Tuning a nanobody against a DUF732 domain-containing protein

The chemical problem at this site is that one binding surface has to suit several kinds of neighbour. The target, a DUF732 domain-containing protein from Intrasporangiaceae, presents helices bearing aromatic rings, loops with glycine and proline, and a scattering of charged and amide side chains. Covering the greasy parts is generally favourable, but any polar group covered along with them needs a partner to replace the water it loses.

Target sequence: MALGAATALFALVTLSACSSTDEPSATTEQKQSADANAPQSASADRREQFLPLLRKYHDQLTWPPGRDVTPDEMWQGIAPNSGQVVLDDTAAQGEVGFRNLCAWALTAIDTVKAAKDTADVRKGLLQSQKLMPGGEAFSQAMADELVLDNIEKTQQFVAANKCDDSS

The starting binder is a nanobody (VHH) of 119 residues: QVKLEESGGGLVQAGRSLRLSCAASEHLSSIFLVGWFRQAPGKERESVAVIYNGEISISYADSVKGRFTISRDNAKKTLYLQMNSLKPEDTAVYYCAAFDTRYVASFSWGQGTQVTVSS

A model of the two together, with the target as the first chain:
Amino acid sequence: MALGAATALFALVTLSACSSTDEPSATTEQKQSADANAPQSASADRREQFLPLLRKYHDQLTWPPGRDVTPDEMWQGIAPNSGQVVLDDTAAQGEVGFRNLCAWALTAIDTVKAAKDTADVRKGLLQSQKLMPGGEAFSQAMADELVLDNIEKTQQFVAANKCDDSS
Amino acid sequence: QVKLEESGGGLVQAGRSLRLSCAASEHLSSIFLVGWFRQAPGKERESVAVIYNGEISISYADSVKGRFTISRDNAKKTLYLQMNSLKPEDTAVYYCAAFDTRYVASFSWGQGTQVTVSS
């Protein structure tokens, strides 16, 4: 009789029952699901696909002498968390722009402490905004304070973002 | 990654006011940059109002200074944009954005809310 068809519906019901009790197991395994999106072989594949994007944007910016952060160095910092973020063109643009801004901010602090002219570092801070939509006002604020040899905002940026925190 | 959802857009007469809200999945004070951006048809996305380092510094686009005010409620994980004296030129899709530097330095964007200012 039609209870054979009800047997198929029992399979559907068991799926529903598992879902309805999902709260404890699904919640505790949410961390595992996020980690499952980043298997080890996928990590190597992500590097291979992302590194060219980092290089593309890296080459569009000017880097301060002695503080060029290479695409490989950027990847080393990203790799531990690479499976938790979408690594697309926009992510590469933002990462490169941010690392460039950090490099120029550190250089600006050195320049002011050495009582040297700030024109080049102000220019460097401003050109980083090419890759940081929304960062224009902040880059300008740092560049503006340097006209008066003030590094307060620049020091806050470096500290808050651990710009000098290399691995 | 921070998740963001805008609300409060709509059609409004020039000279009137509107308040946008952005619900975030995390406390806003722990994120380096949070702000509002807008994109008018056929134009590039531009910053409107930005908070840096949990209100250490706030910056506005020149076109909105004195009319728009950004604020946040960290307890509610909500970012606001109060838009006063609206002009037809303010017509755009408004986006909430966060630049989180704690993991991978990248922007997270909401899906946008339309603001249309009629003359």

Numbering runs sequentially along each chain and follows no antibody scheme. Every structure and verdict here comes from computed predictions of the interface, with no affinity measured. Each round is compared with the baseline, meaning the best design so far.

Round 1 is F107W in the binder, which is predicted to leave binding about as it is. This CDR3 phenylalanine rests against target P133, whereas the tryptophan only grazes target T90 and P133. The larger ring seems to find nothing extra to hold, and the baseline keeps F107.

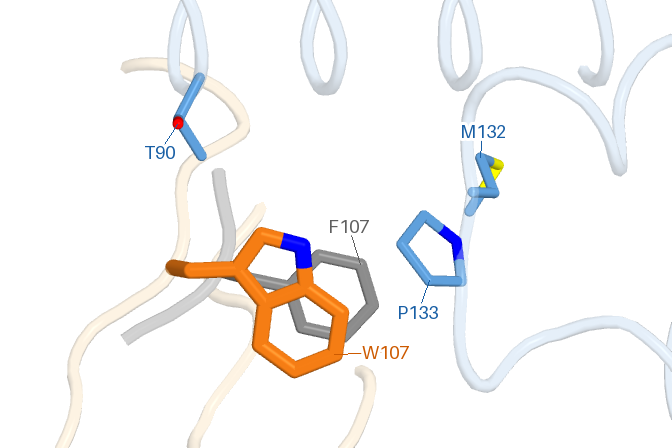
F107W beside target T90, M132 and P133, with the old side chain gray, the new one orange and target residues blue. Each close-up shows one of several predicted models, with close polar atoms joined by dashes; the text follows the consensus of the predictions, so the two can differ.

In round 2, N53S with R102K is likely beneficial for binding, as modelled against the baseline. N53 in CDR2 only brushes target A160 and its replacement has no lasting contact, nor does either side chain at CDR3 position 102. The new contacts appear nearby, where binder Y52 meets target G135 and binder V104 meets target E95. That suggests an indirect effect on how the loops sit, though neither substitution can take the credit alone. Both carry forward.

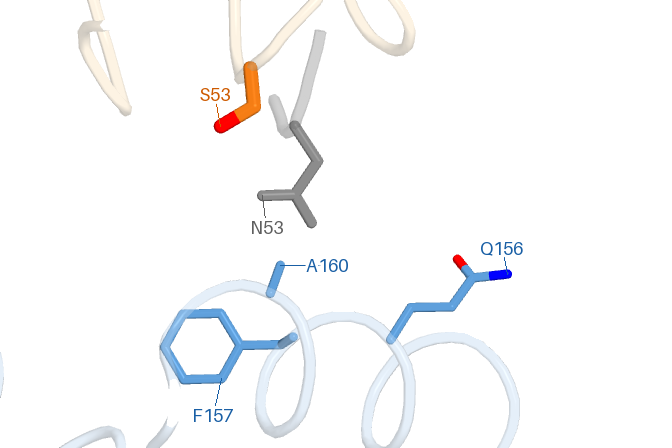
N53S with target Q156, F157 and A160.

Round 3's V104T and A105T variant, set against the baseline, is predicted to be a far weaker binder. In the baseline CDR3, V104 touches target I78, V85 and E95, while A105 lies against target F98 and hydrogen bonds through its backbone to E95. The variant cannot be placed reliably on the target. A hydroxyl at 104 may spoil a greasy contact, or branching at 105 may crowd the backbone pairing. Neither is kept.

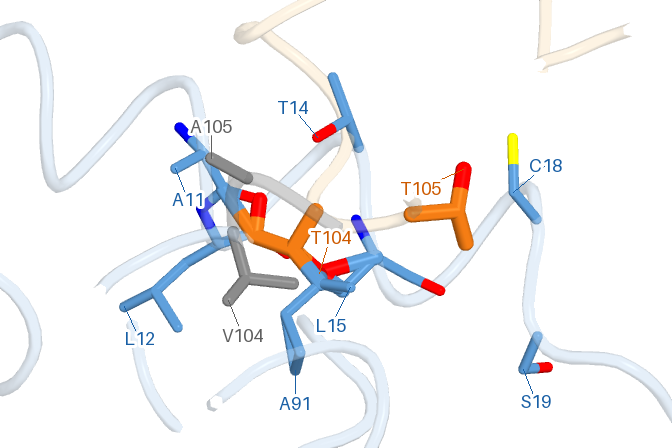
V104T and A105T with target A11, L12, T14, L15, C18, S19 and A91.

In round 4, S106R leaves the nanobody a weaker binder in the prediction. The CDR3 serine sits against target A91. The arginine forms a salt bridge with target E95 but also approaches the positive charge of target R99, and the binder shifts. Binder A105 picks up target V85, while binder Y103 loses target N81 and V85, and binder V104 loses E95. Repulsion and displacement plausibly outweigh the salt bridge, and S106 stays.

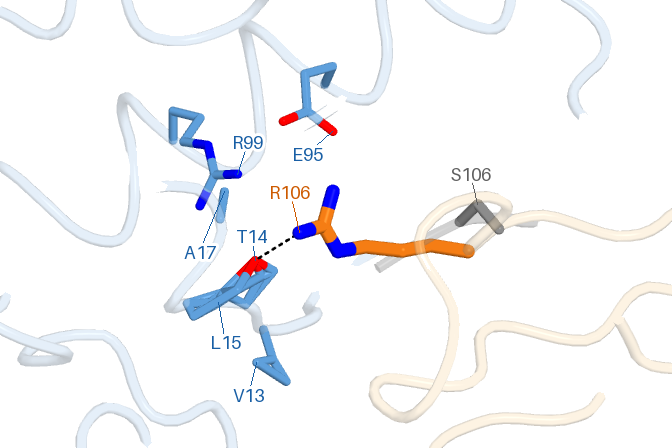
S106R with target residues including E95 and R99, the old binder overlaid on the new pose.

Round 5 tests T101P, and the predicted verdict is a large loss. T101 in CDR3 leans on target F98, and with proline there no dependable complex emerges. Proline removes a backbone NH and restricts the chain's angles, which may interfere with the shape this loop needs. The baseline stands.

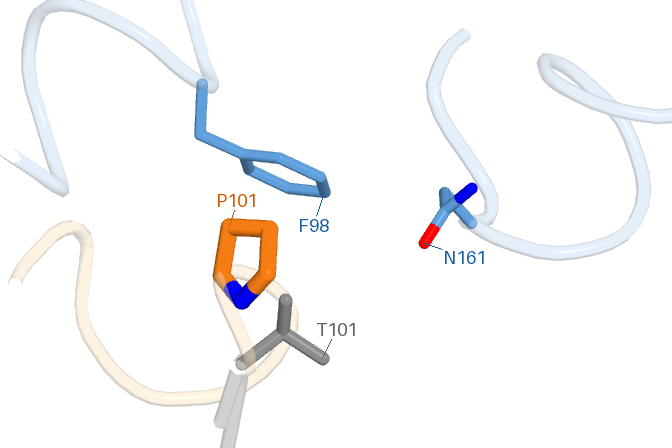
T101P near target F98 and N161, the variant overlaid on the earlier pose.

Round 6 puts Y103P in the binder, which weakens predicted binding. The CDR3 tyrosine covers target N81, Q84 and V85 and hydrogen bonds to Q84. Proline still reaches N81 and V85 but loses Q84, probably for want of the long ring and its hydroxyl. Binder V104 also lets go of target E95, and a new contact between binder I56 and target Q156 does not compensate. Y103 is retained.

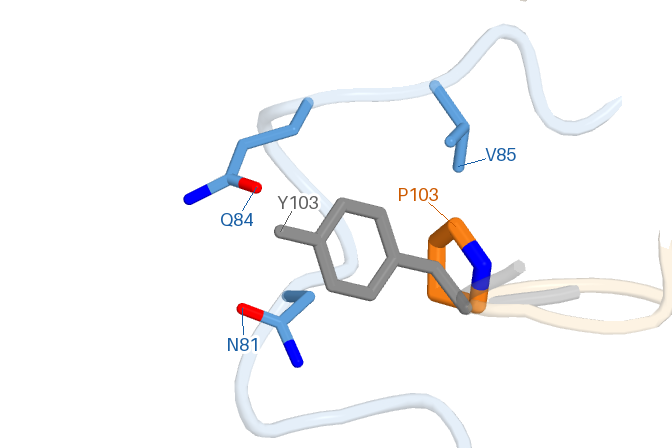
Y103P with target N81, Q84 and V85.

In round 7, T101P with F107W is expected to be highly detrimental relative to the baseline. The original residues touch target F98 and P133 respectively, and the variant's placement is too uncertain to read contacts from. Since T101P alone does similar damage on this baseline, the proline is the likelier cause. Both are dropped.

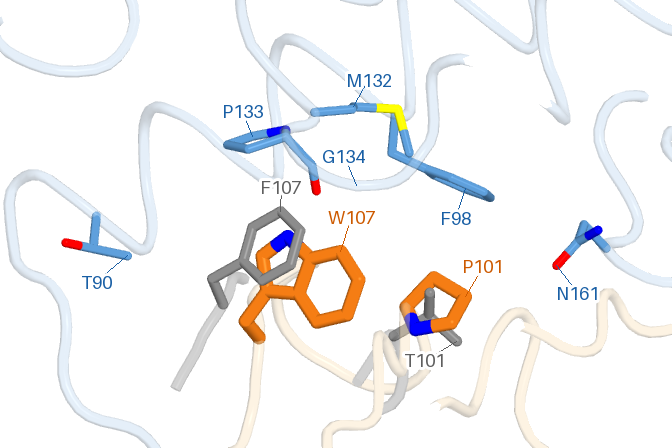
T101P and F107W with target T90, F98, M132, P133, G134 and N161.

Round 8's F99H variant is computed to be a much weaker binder than the baseline. Binder F99 in CDR3 nestles against target G94, F98 and M132, a largely nonpolar patch, and the histidine version finds no convincing position. Histidine keeps a flat ring but is smaller and more polar, so the patch appears to need hydrophobicity as well as shape. F99 stays.

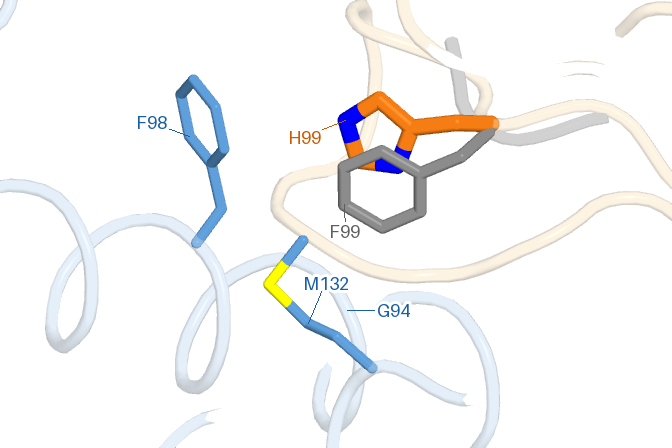
F99H with target G94, F98 and M132, the variant overlaid on the earlier pose.

In round 9, Y52D makes the nanobody a stronger predicted binder. The CDR2 tyrosine hydrogen bonds to the backbone of target G134 and touches target G135 and F138, of which aspartate keeps only F138. However, binder I56 now reaches target F138 and K153, and binder F32 reaches target F98. Removing a bulky ring may let these other side chains settle in, and no salt bridge appears that would point to the charge itself. D52 joins the baseline.

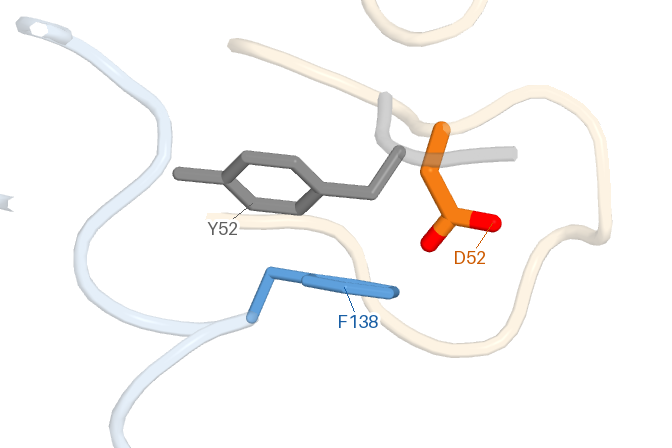
Y52D with target F138, the old binder overlaid on the new pose.

Round 10 tests T101P on this baseline, and the computed verdict is a loss. Proline touches target F98 just as threonine does, but binder F99 loses target M132 and binder Y103 loses target N81 and V85. Losses on both sides of the substitution fit the idea of a distorted loop. T101 remains.

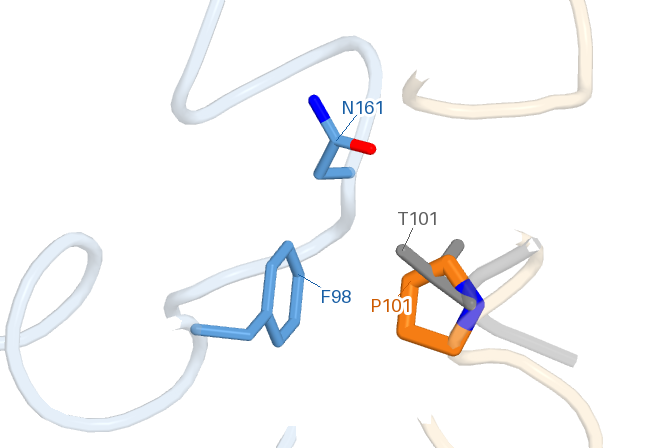
T101P with target F98 and N161.

Round 11 brings F32H and A105R into the binder, which sharply weakens modelled binding. F32 in CDR1 sits among target F98, F138, F157 and N161, and A105 lies where CDR3 pairs with the backbone of target E95. No trustworthy arrangement is found for the variant. Histidine may be too polar for the aromatic cluster and arginine too large for the alanine's space, but their effects cannot be separated. Neither carries forward.

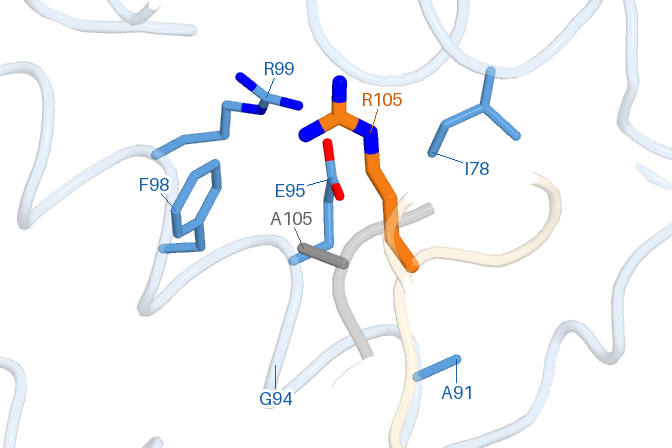
A105R with target I78, A91, G94, E95, F98 and R99, the variant overlaid on the earlier pose.

In round 12, F107W is predicted to be beneficial relative to the baseline. Where phenylalanine simply rests on target P133, tryptophan hydrogen bonds to that residue's backbone, and binder F32 gains target M132. The indole NH supplies a donor that phenylalanine lacks. The same substitution is neutral in round 1, so the changes adopted since then presumably help position the ring. W107 is kept.

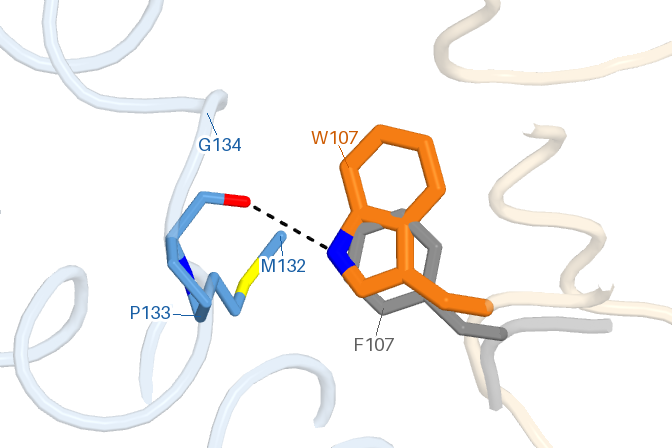
F107W with target M132, P133 and G134.

Round 13's W107I variant, set against the baseline, is a far weaker binder in the model. Isoleucine still touches target P133, but the hydrogen bond is gone, as is the contact between binder F32 and target M132. A greasy side chain alone seems insufficient here, with both the broad ring and its donor probably contributing. The baseline keeps W107.

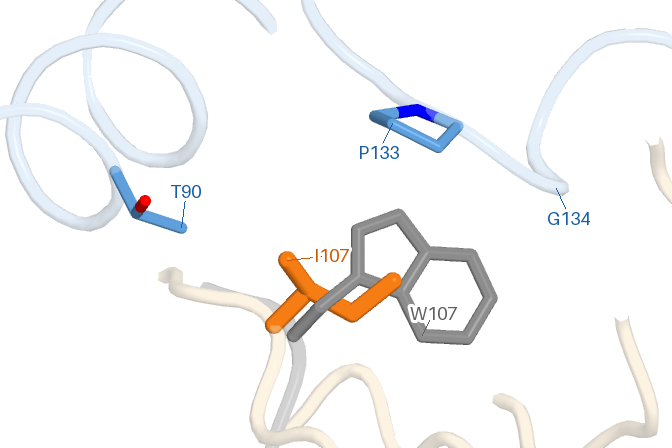
W107I with target T90, P133 and G134.

In round 14, I56L leaves the nanobody about as good a predicted binder as before. The CDR2 isoleucine contacts target F138 and K153, while leucine holds only K153. The two have the same size and similar greasiness, which may be why the different branching matters little. I56 stays.

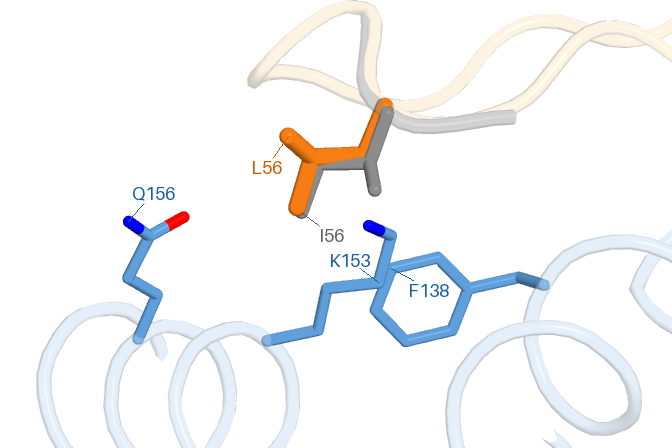
I56L with target F138, K153 and Q156.

Round 15 tests F99N, and the modelled verdict is a large loss. Asparagine makes no stable contact where the phenylalanine covers target G94, F98 and M132. Binder F32 also loses target L101, and binder S57 loses target F138. Taken with F99H, this suggests that smaller, polar side chains cannot stand in for the hydrophobic ring. F99 is retained.

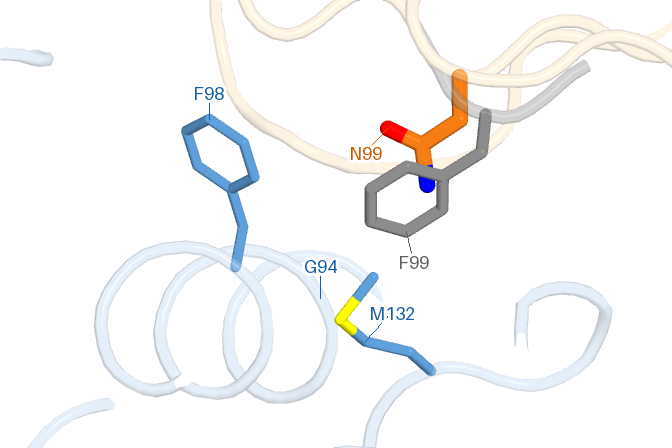
F99N with target G94, F98 and M132.

Round 16 introduces T101D and Y103S into the binder, which weakens predicted binding. Aspartate keeps the contact with target F98. Serine only skims target G77, I78, N81 and V85, whereas tyrosine sits firmly on the latter two, although binder V104 does gain target I78. The missing ring is a plausible cause, in line with Y103P, but a charge beside target F98 could also cost something. Both are discarded.

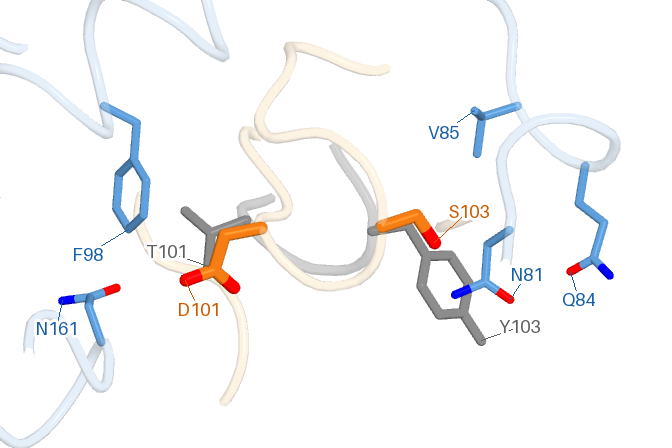
T101D and Y103S with target N81, Q84, V85, F98 and N161.

In round 17, the combination of I31F, V50I and S106R is expected to be beneficial relative to the baseline. Position 31 in CDR1 has no persistent target contact before or after, and position 50 in CDR2 touches target G134 either way. The visible change is at 106, where serine meets only target A91. Arginine forms a salt bridge with target D88, hydrogen bonds to the backbone of target V86 and lies along target T90 and A91. Binder I56 also gains target Q156.

The arginine thus has different partners from those in round 4, with no close approach to target R99. That is an attractive explanation, but the baseline has changed and the substitutions arrive together, so none is isolated as the cause. All three carry forward.

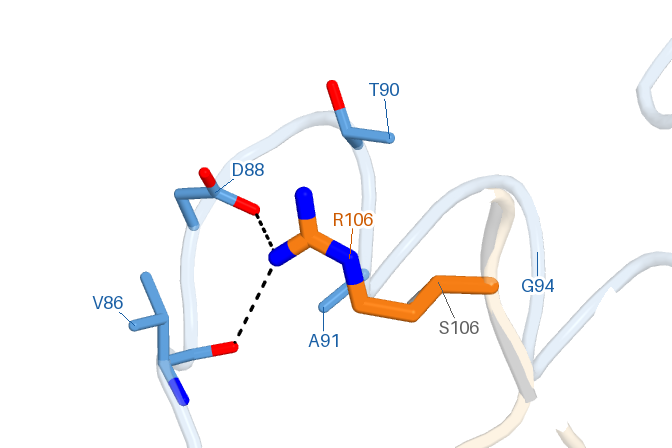
S106R with target V86, D88, T90, A91 and G94.

Round 18's T101P variant, set against the baseline, is predicted to be a weaker binder. Proline keeps target F98 and adds target N161, but the binder moves. Binder L33 gains target G135, and binder V104 trades target L87 for I78 and N81. Meanwhile binder I56 loses target Q156 and binder Y103 loses target N81. Once more the constrained backbone seems to unsettle its neighbours, and T101 stays.

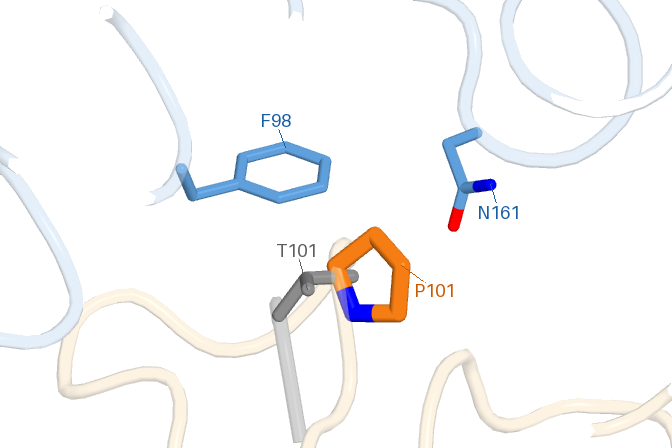
T101P alongside target F98 and N161.

The best design overall comes from round 17 and carries I31F, V50I, Y52D, N53S, R102K, S106R and F107W. It is predicted to bind far better than the starting nanobody, and its interface is modelled with confidence.

Final sequence: QVKLEESGGGLVQAGRSLRLSCAASEHLSSFFLVGWFRQAPGKERESVAIIDSGEISISYADSVKGRFTISRDNAKKTLYLQMNSLKPEDTAVYYCAAFDTKYVARWSWGQGTQVTVSS

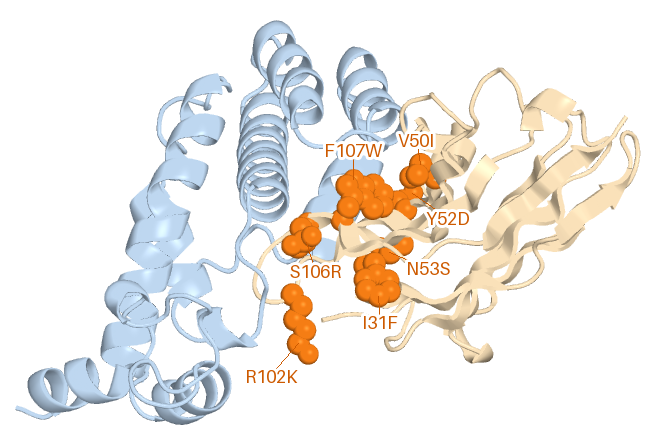
The whole final complex, with the target pale blue, the binder pale orange and side chains that differ from the start as orange spheres.

So what does this target want from a binder? The predictions favour a hydrophobic, aromatic centre, with binder F32 among target F98, L101, F138 and F157, and binder F99 over target G94, F98 and M132. Beside it, they favour tyrosine at binder 103 along target N81, Q84 and V85. They also favour keeping the nonpolar V104 and the small A105, whose backbone bonds to target E95, although the evidence for binder positions 32, 104 and 105 comes from paired substitutions.

Around that centre, the preferred design has tryptophan at binder 107 donating a hydrogen bond to the backbone of target P133. In CDR2 it has the shorter aspartate in place of tyrosine at 52, and either isoleucine or leucine serves at 56. Arginine at binder 106 appears to suit the site when it can reach target D88 and stay clear of target R99.

The predictions disfavour proline at binder 101 on every baseline tried, smaller polar residues at 99, loss of the ring at 103 and isoleucine at 107. They also favour retrying a substitution after other parts of the binder change, since the same side chain at 106 or 107 makes different contacts in different backgrounds.